# Side-chain substitutions in a minibinder for an archaeal ArnR1-like protein

The target is an ArnR1-like winged helix-turn-helix domain-containing protein from Archaea.

Target sequence: MHKKDRRERFDIIYNILTILNNENVYKTILARKAKLDSRSIDKYVNLLQRTNLITVDASKGGRHILKITEKGRAFLNIYEELIRLIRC

Starting binder sequence: DENKLILEVFKAFLEIFEDMLKDKDEDEQDYLIMEFLMEAAESKEFQKALEKKDAKTAKKLFIKIFKEFFEKRGLEIDEEIFEELKKLILNQ

Backbone model:
């Protein structure tokens, strides 16, 4: 059970970064696109900020805009290459 | 399909990593796994091996990065679990 939960969490992380690689979005929009409730999105955003894979900018109009960083894009690339490497 | 199969292999890696970190709570395990993946992503030697499509070198470097990641942080390496990682990565 926990092992499934961990793989699912990293699948979610990958999906979040993929969304942010295509567009900068507010957290509420990201939660909707990723199909996450508010507690879950907060947890992932905090993790991604702590690891410097995203930034949270003070937004126009008081909401925060989430952006992928260069490190976040590197994570997407290595994630895809690592999985291919492990499989081969 | 192909993406689903790729995720199953990554799932096996995560399970091995988790077993190595069994004394840590779930949030710390997530953090350490993320930090490891970033160290691998930032390794110039690993990047070069991937660019050259040199799978043998890339696999050896990945295992080396894993071991060094644990050593520099004072994290214990369970040798039986480490052998499982090597088998998964090297297809032995």
């Amino acid at each position: 059970m926990h092992k499934k939960d961990r793989r699912e969490r990293f699948d979610i992380i990958y999906n979040i970064l993929t969304i942010l690689n295509n567009e900068n979005v507010y957290k509420t929009i990201l939660a909707r696109k990723a199909k996450l409730d508010s507690r879950s999105i907060d947890k992932y955003v905090n993790l991604l900020q702590r690891t410097n894979l995203i930034t949270v900018d003070a937004s126009k109009g008081g909401r925060h805009i989430l952006k992928i960083t260069e490190k976040g894009r590197a994570f997407l690339n290595i994630y895809e290459e690592l999985i291919r490497l492990i499989r081969c | 399909d192909e993406n689903k199969l790729i995720l199953e292999v990554f799932k096996a890696f995560l399970e091995i990593f988790e077993d190595m970190l069994k004394d840590k709570d779930e949030d710390e395990q997530d953090y350490l796994i993320m930090e490891f993946l970033m160290e691998a992503a930032e390794s110039k030697e690993f990047q070069k091996a991937l660019e050259k499509k040199d799978a043998k070198t890339a696999k050896k470097l990945f295992i080396k990065i894993f071991k060094e990641f644990f050593e520099k942080r004072g994290l214990e390496i369970d040798e039986e679990i480490f052998e499982e990682l090597k088998k998964l990565i090297l297809n032995q």

All structures and binding effects described here are predicted by computation rather than measured in a laboratory.

1. With p.Leu7Ala + p.Lys11Tyr, predicted binding is unchanged. Binder Leu7 only grazes the target, and alanine makes no lasting contact. Tyr11 keeps lysine's contact with target Arg7 and adds a hydrogen bond to target Asp11, but binder Leu14 loses touch with that arginine. The starting design remains the current lead.

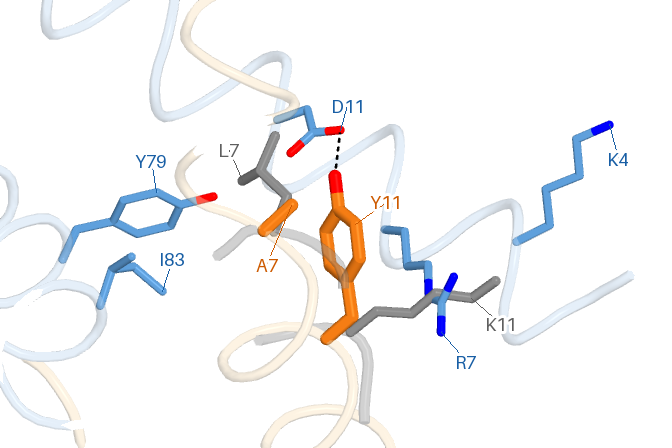
Binder p.Leu7Ala + p.Lys11Tyr near target Arg7, Asp11 and Ile83, with old side chains gray, new ones orange and target residues blue. Here and below, any dashes link polar atoms that lie close in one sampled model; the description keeps to bonds found in a majority of the models.

2. The p.Ile6Met mutant is expected to bind about as well as the current lead. Methionine rests against target Ile83 and Arg87 just as isoleucine does, so this loop position seems to accept either hydrophobic shape.

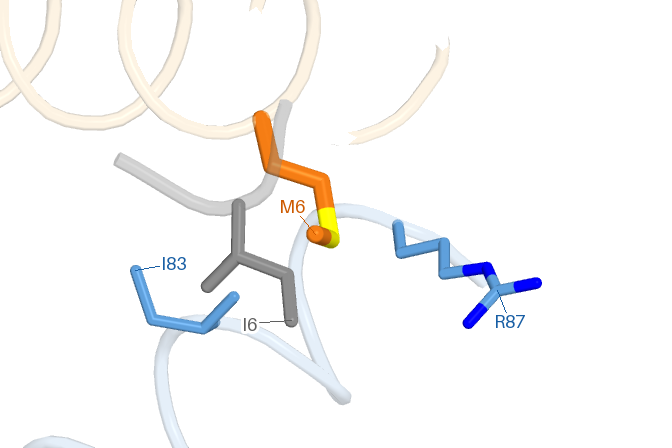
Binder p.Ile6Met with target Ile83 and Arg87.

3. Combining p.Glu8Pro + p.Met38Leu makes no real difference to predicted binding. Neither residue at position 8 engages the target steadily. In helix 2, leucine preserves methionine's nonpolar contacts with target Leu53, Lys71 and Phe75.

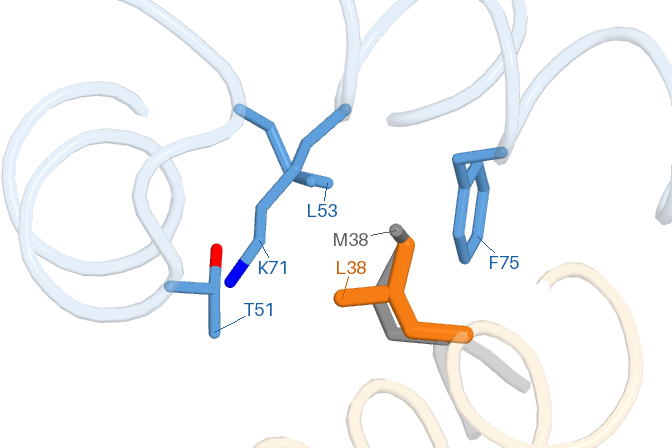
Binder p.Met38Leu with target Leu53, Lys71 and Phe75.

4. After p.Leu88Tyr, the modelled interface holds level. Leucine in helix 5 touches target Ile86, while tyrosine finds no stable partner. That contact appears dispensable, perhaps because binder Val9 and Ile89 also cover Ile86.

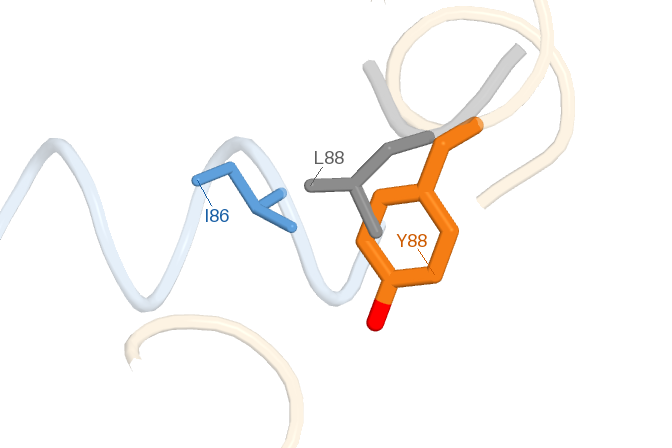
Binder p.Leu88Tyr with target Ile86.

5. For p.Glu18Leu + p.Asp30Glu, predicted binding is far weaker. In the current lead, Glu18 forms a salt bridge with target Arg6, and Asp30 pairs with target Arg6 and Arg9. The mutant cannot be placed reliably on the target. Removing one acid and lengthening the other may disrupt this charged cluster, but their effects cannot be separated.

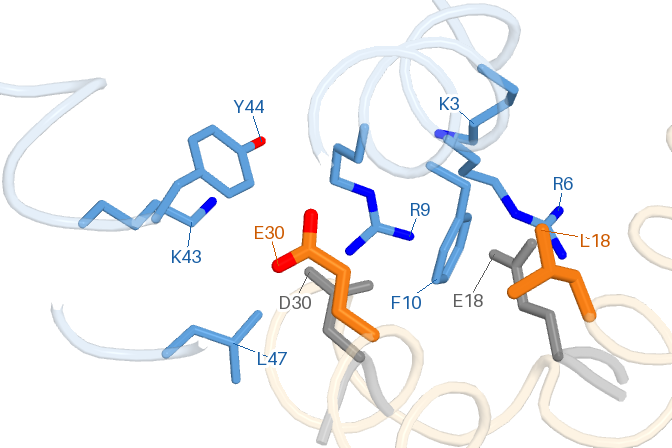
Binder p.Glu18Leu + p.Asp30Glu with target Arg6, Arg9 and Phe10.

6. Predicted binding stays about the same with p.Leu37Ile. Isoleucine keeps this helix 2 position against target Phe10 and Phe75 and also reaches target Leu82. The extra hydrophobic contact brings no clear benefit, so the current lead stands.

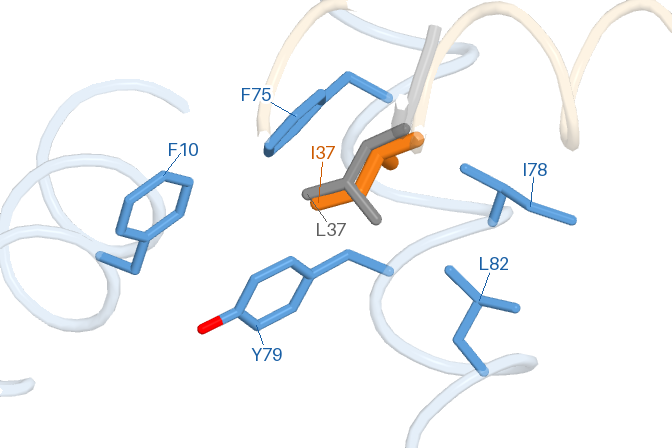
Binder p.Leu37Ile with target Phe10, Phe75 and Leu82.

7. The p.Leu7Thr + p.Ala58Trp mutant is expected to be a stronger binder. Both original residues only brush the target. Threonine now settles against target Arg7, and the broad tryptophan ring in helix 4 covers target Leu85, though binder Phe46 loses that contact. Either substitution could supply the gain, and both enter the current lead.

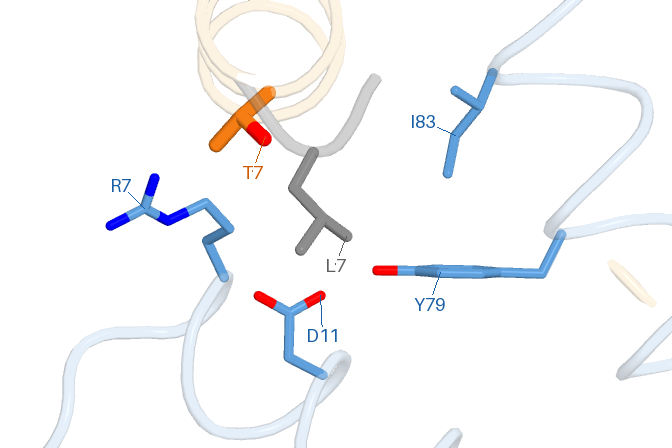
Binder p.Leu7Thr with target Arg7, Asp11 and Ile83.

8. With p.Asp30Trp, the modelled interface deteriorates sharply. Aspartate in helix 2 pairs with target Arg6 and Arg9 and lies against target Phe10, whereas the mutant has no dependable binding arrangement. A bulky, neutral ring cannot form those salt bridges and probably crowds the site.

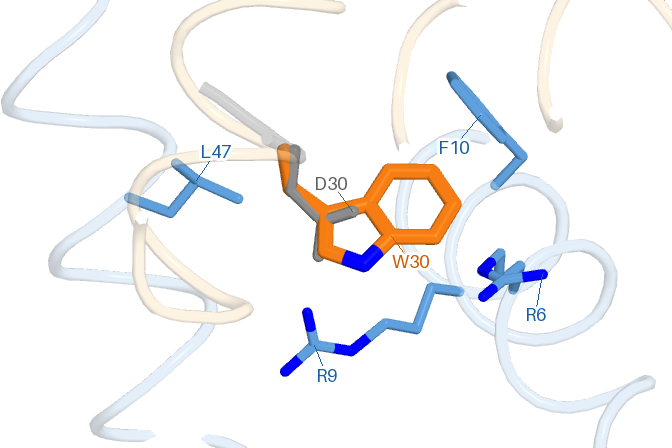
Binder p.Asp30Trp with target Arg6, Arg9 and Phe10.

9. Predicted binding is reduced by p.Phe10His + p.Ile33Leu. Binder His10 still meets target Tyr79, and Leu33 still meets target Arg6 and Phe10. Nearby, binder Leu14 and Met34 lose target Phe10 and Thr51, respectively. Polar histidine may suit this hydrophobic surface less well, although the leucine could also be responsible.

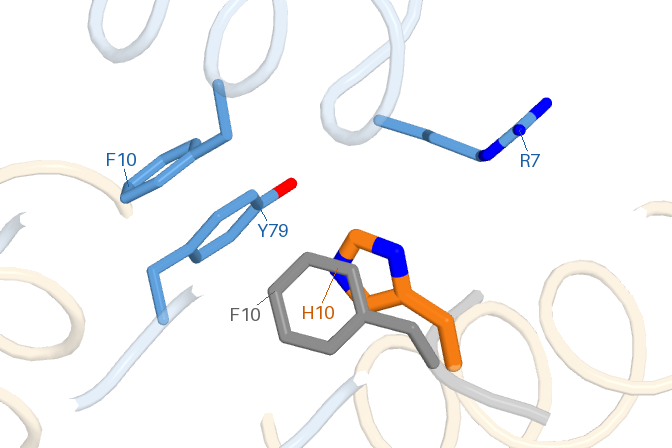
Binder p.Phe10His with target Arg7, Phe10 and Tyr79.

10. The p.Leu14Ser mutant is expected to be a weaker binder. Leucine in helix 1 nestles against target Arg6, Arg7 and Phe10, and serine holds none of them. Arginine has a hydrocarbon stem below its charged tip, which a leucine can probably cover better than a small, polar side chain.

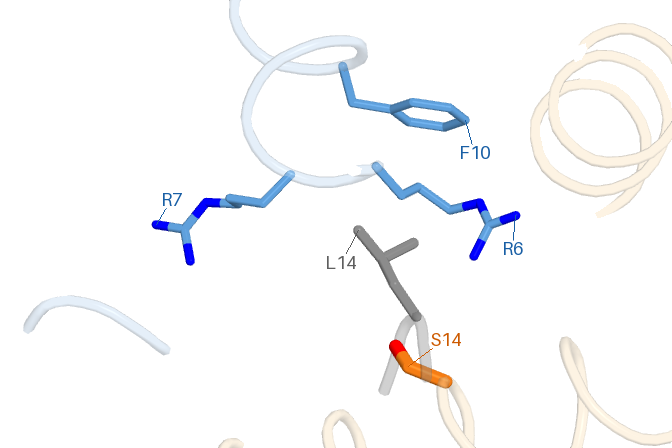
Binder p.Leu14Ser with target Arg6, Arg7 and Phe10.

11. Under p.Asp30Val + p.Met38Gln, predicted binding falls steeply. Valine touches target Phe10 and Leu47 but forfeits the salt bridges to Arg6 and Arg9. Glutamine trades methionine's contacts with target Leu53, Lys71, Ala74 and Phe75 for a hydrogen bond to the target's Thr51 backbone. A charged site gets a greasy residue and a greasy site a polar one, and either mismatch could matter.

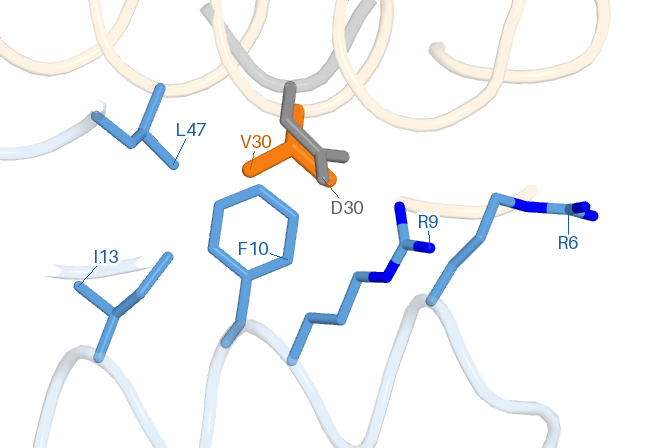
Binder p.Asp30Val with target Arg6, Arg9, Phe10 and Leu47.

12. The pair p.Lys11His + p.Gln92Phe gives weaker predicted binding. Histidine touches target Arg7, which lysine does not steadily do in the current lead. Phenylalanine at the binder's tail meets target Ile86, where glutamine only skimmed Cys88. Binder Phe62 loses target Leu82, but the contacts do not clearly explain the decline.

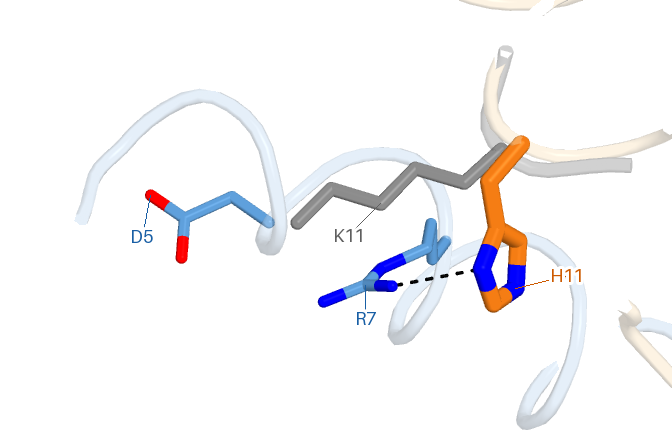
Binder p.Lys11His with target Asp5 and Arg7.

13. With p.Asp30Ser, predicted binding is reduced. Serine hydrogen-bonds to target Arg9 and touches Leu47, but cannot replace aspartate's salt bridges. Its small size and polar tip may explain why it costs less than tryptophan. Together, the variants at position 30 suggest a preference for a short, negatively charged side chain.

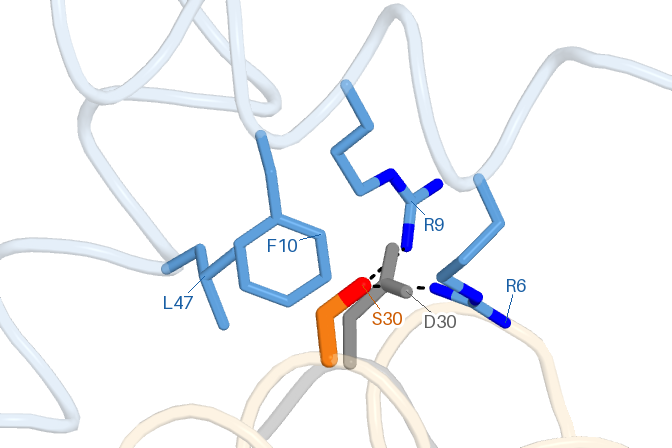
Binder p.Asp30Ser with target Arg6, Arg9 and Leu47.

14. The modelled interface deteriorates with p.Tyr31Trp. Tyrosine in helix 2 lies across target Leu47, Arg50 and Thr51. Tryptophan retains Arg50 and Thr51 but not Leu47, and binder Glu28 loses its salt bridge with Arg50. The wider ring may disturb that neighboring charge pair.

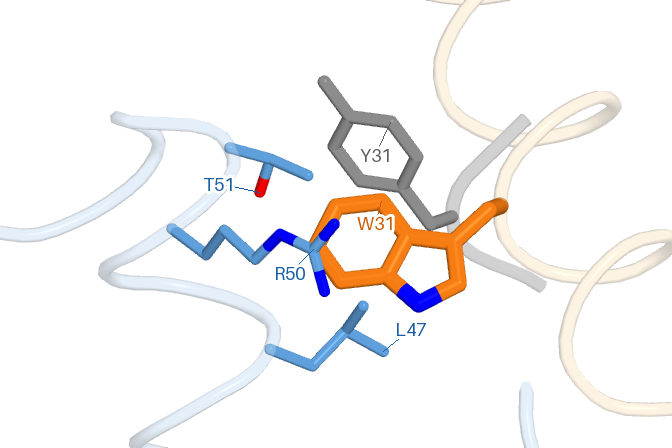
Binder p.Tyr31Trp with target Leu47, Arg50 and Thr51.

15. For p.Leu50Trp, predicted binding is weaker. Tryptophan in helix 3 keeps leucine's contact with target Leu85, and both leans on and hydrogen-bonds to target Glu81. These added contacts leave the result unexplained.

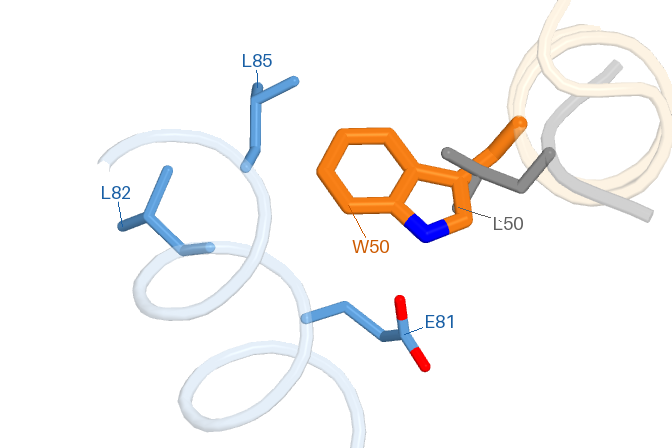
Binder p.Leu50Trp with target Glu81, Leu82 and Leu85.

16. The p.Asp27Tyr + p.Glu28Lys mutant is expected to bind more weakly. Asp27 has only a glancing contact with target Lys43, while tyrosine hydrogen-bonds to target Asn46 and touches Leu47. Lys28 gives up glutamate's salt bridge with target Arg50. Making the binder more positive beside these basic residues is a plausible cause, though neither substitution is tested alone.

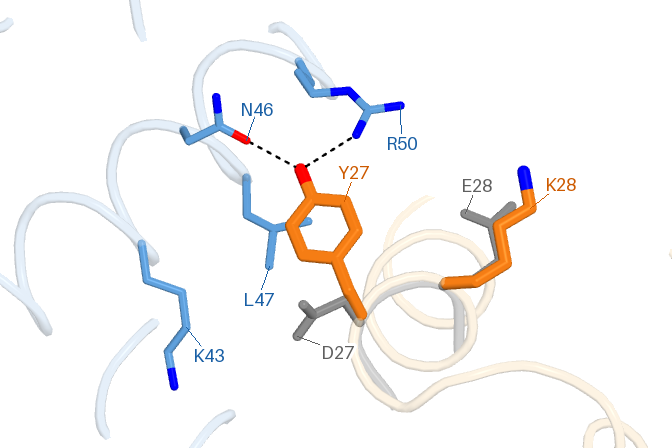
Binder p.Asp27Tyr + p.Glu28Lys with target Lys43, Asn46, Leu47 and Arg50.

17. With p.Val9Gly, predicted binding is much stronger. Valine in helix 1 rests on target Ile86, whereas glycine forms a backbone-to-backbone hydrogen bond with target Arg87. Binder Phe10 bonds likewise to Ile86, and binder Leu5 and Thr7 reach target Tyr14 and Ile83, respectively. Removing the side chain probably lets the backbones approach and the binder's N-terminal stretch resettle. This mutant becomes the current lead.

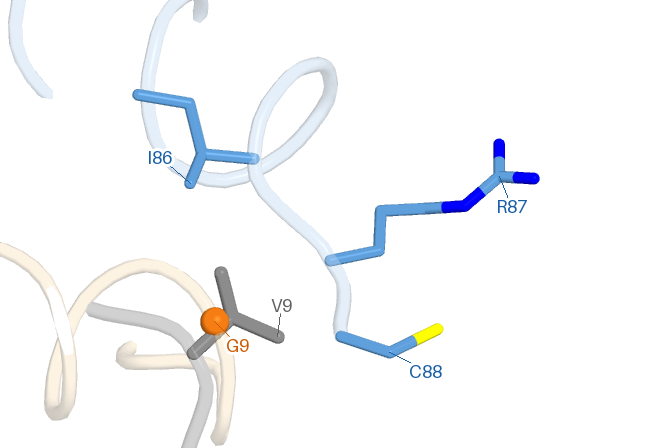
Binder p.Val9Gly with target Ile86, Arg87 and Cys88.

18. Predicted binding is essentially unchanged by p.Glu15Asp. Glutamate in helix 1 has no steady partner, while aspartate forms a salt bridge with target Arg7. Competition from water may limit the value of that pairing, and the substitution is not kept.

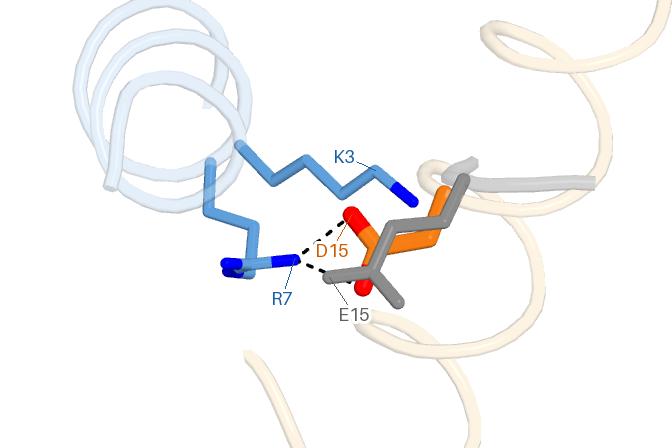
Binder p.Glu15Asp with target Lys3 and Arg7.

19. The modelled interface improves with p.Met34Ile. Isoleucine in helix 2 keeps methionine's contacts with target Phe10, Leu47, Thr51, Leu53 and Phe75, but no longer reaches Ile13. A stiffer, branched side chain may fit this hydrophobic pocket more economically, although the contacts alone do not show why. The substitution joins the current lead.

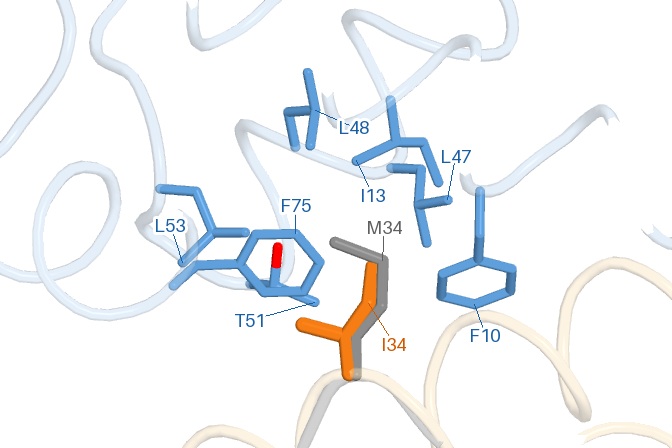
Binder p.Met34Ile with target Phe10, Ile13, Leu47, Thr51, Leu53 and Phe75.

The best design overall carries p.Leu7Thr + p.Val9Gly + p.Met34Ile + p.Ala58Trp. It has a confidently modelled interface and is predicted to bind far more strongly than the starting design.

Final binder sequence: DENKLITEGFKAFLEIFEDMLKDKDEDEQDYLIIEFLMEAAESKEFQKALEKKDAKTWKKLFIKIFKEFFEKRGLEIDEEIFEELKKLILNQ

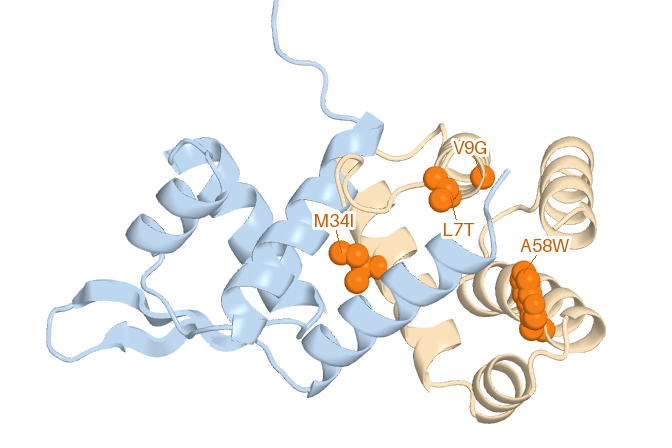
The final complex, with the target pale blue, the binder pale orange and side chains that differ from the start as orange spheres.

The predictions favor a hydrophobic center on binder helix 2, facing target Phe10, Leu47, Leu53 and Phe75. Isoleucine is preferred to methionine at position 34, while leucine or isoleucine serves at 37, and methionine or leucine at 38. Binder Phe10, Leu50, Trp58 and Phe62 extend the nonpolar surface along target Tyr79 to Ile86. Glycine is strongly favored at binder position 9, apparently because it allows backbone hydrogen bonds to target Ile86 and Arg87.

Beside that surface, the predictions favor acids facing the target's arginines: binder Asp30 above all, with Glu18 and Glu26, near Arg6 and Arg9, and Glu28 near Arg50. They disfavor replacing Asp30, shrinking binder Leu14 to serine, and putting tryptophan at binder positions 31 or 50. An added hydrogen bond or salt bridge is not enough by itself to improve predicted binding.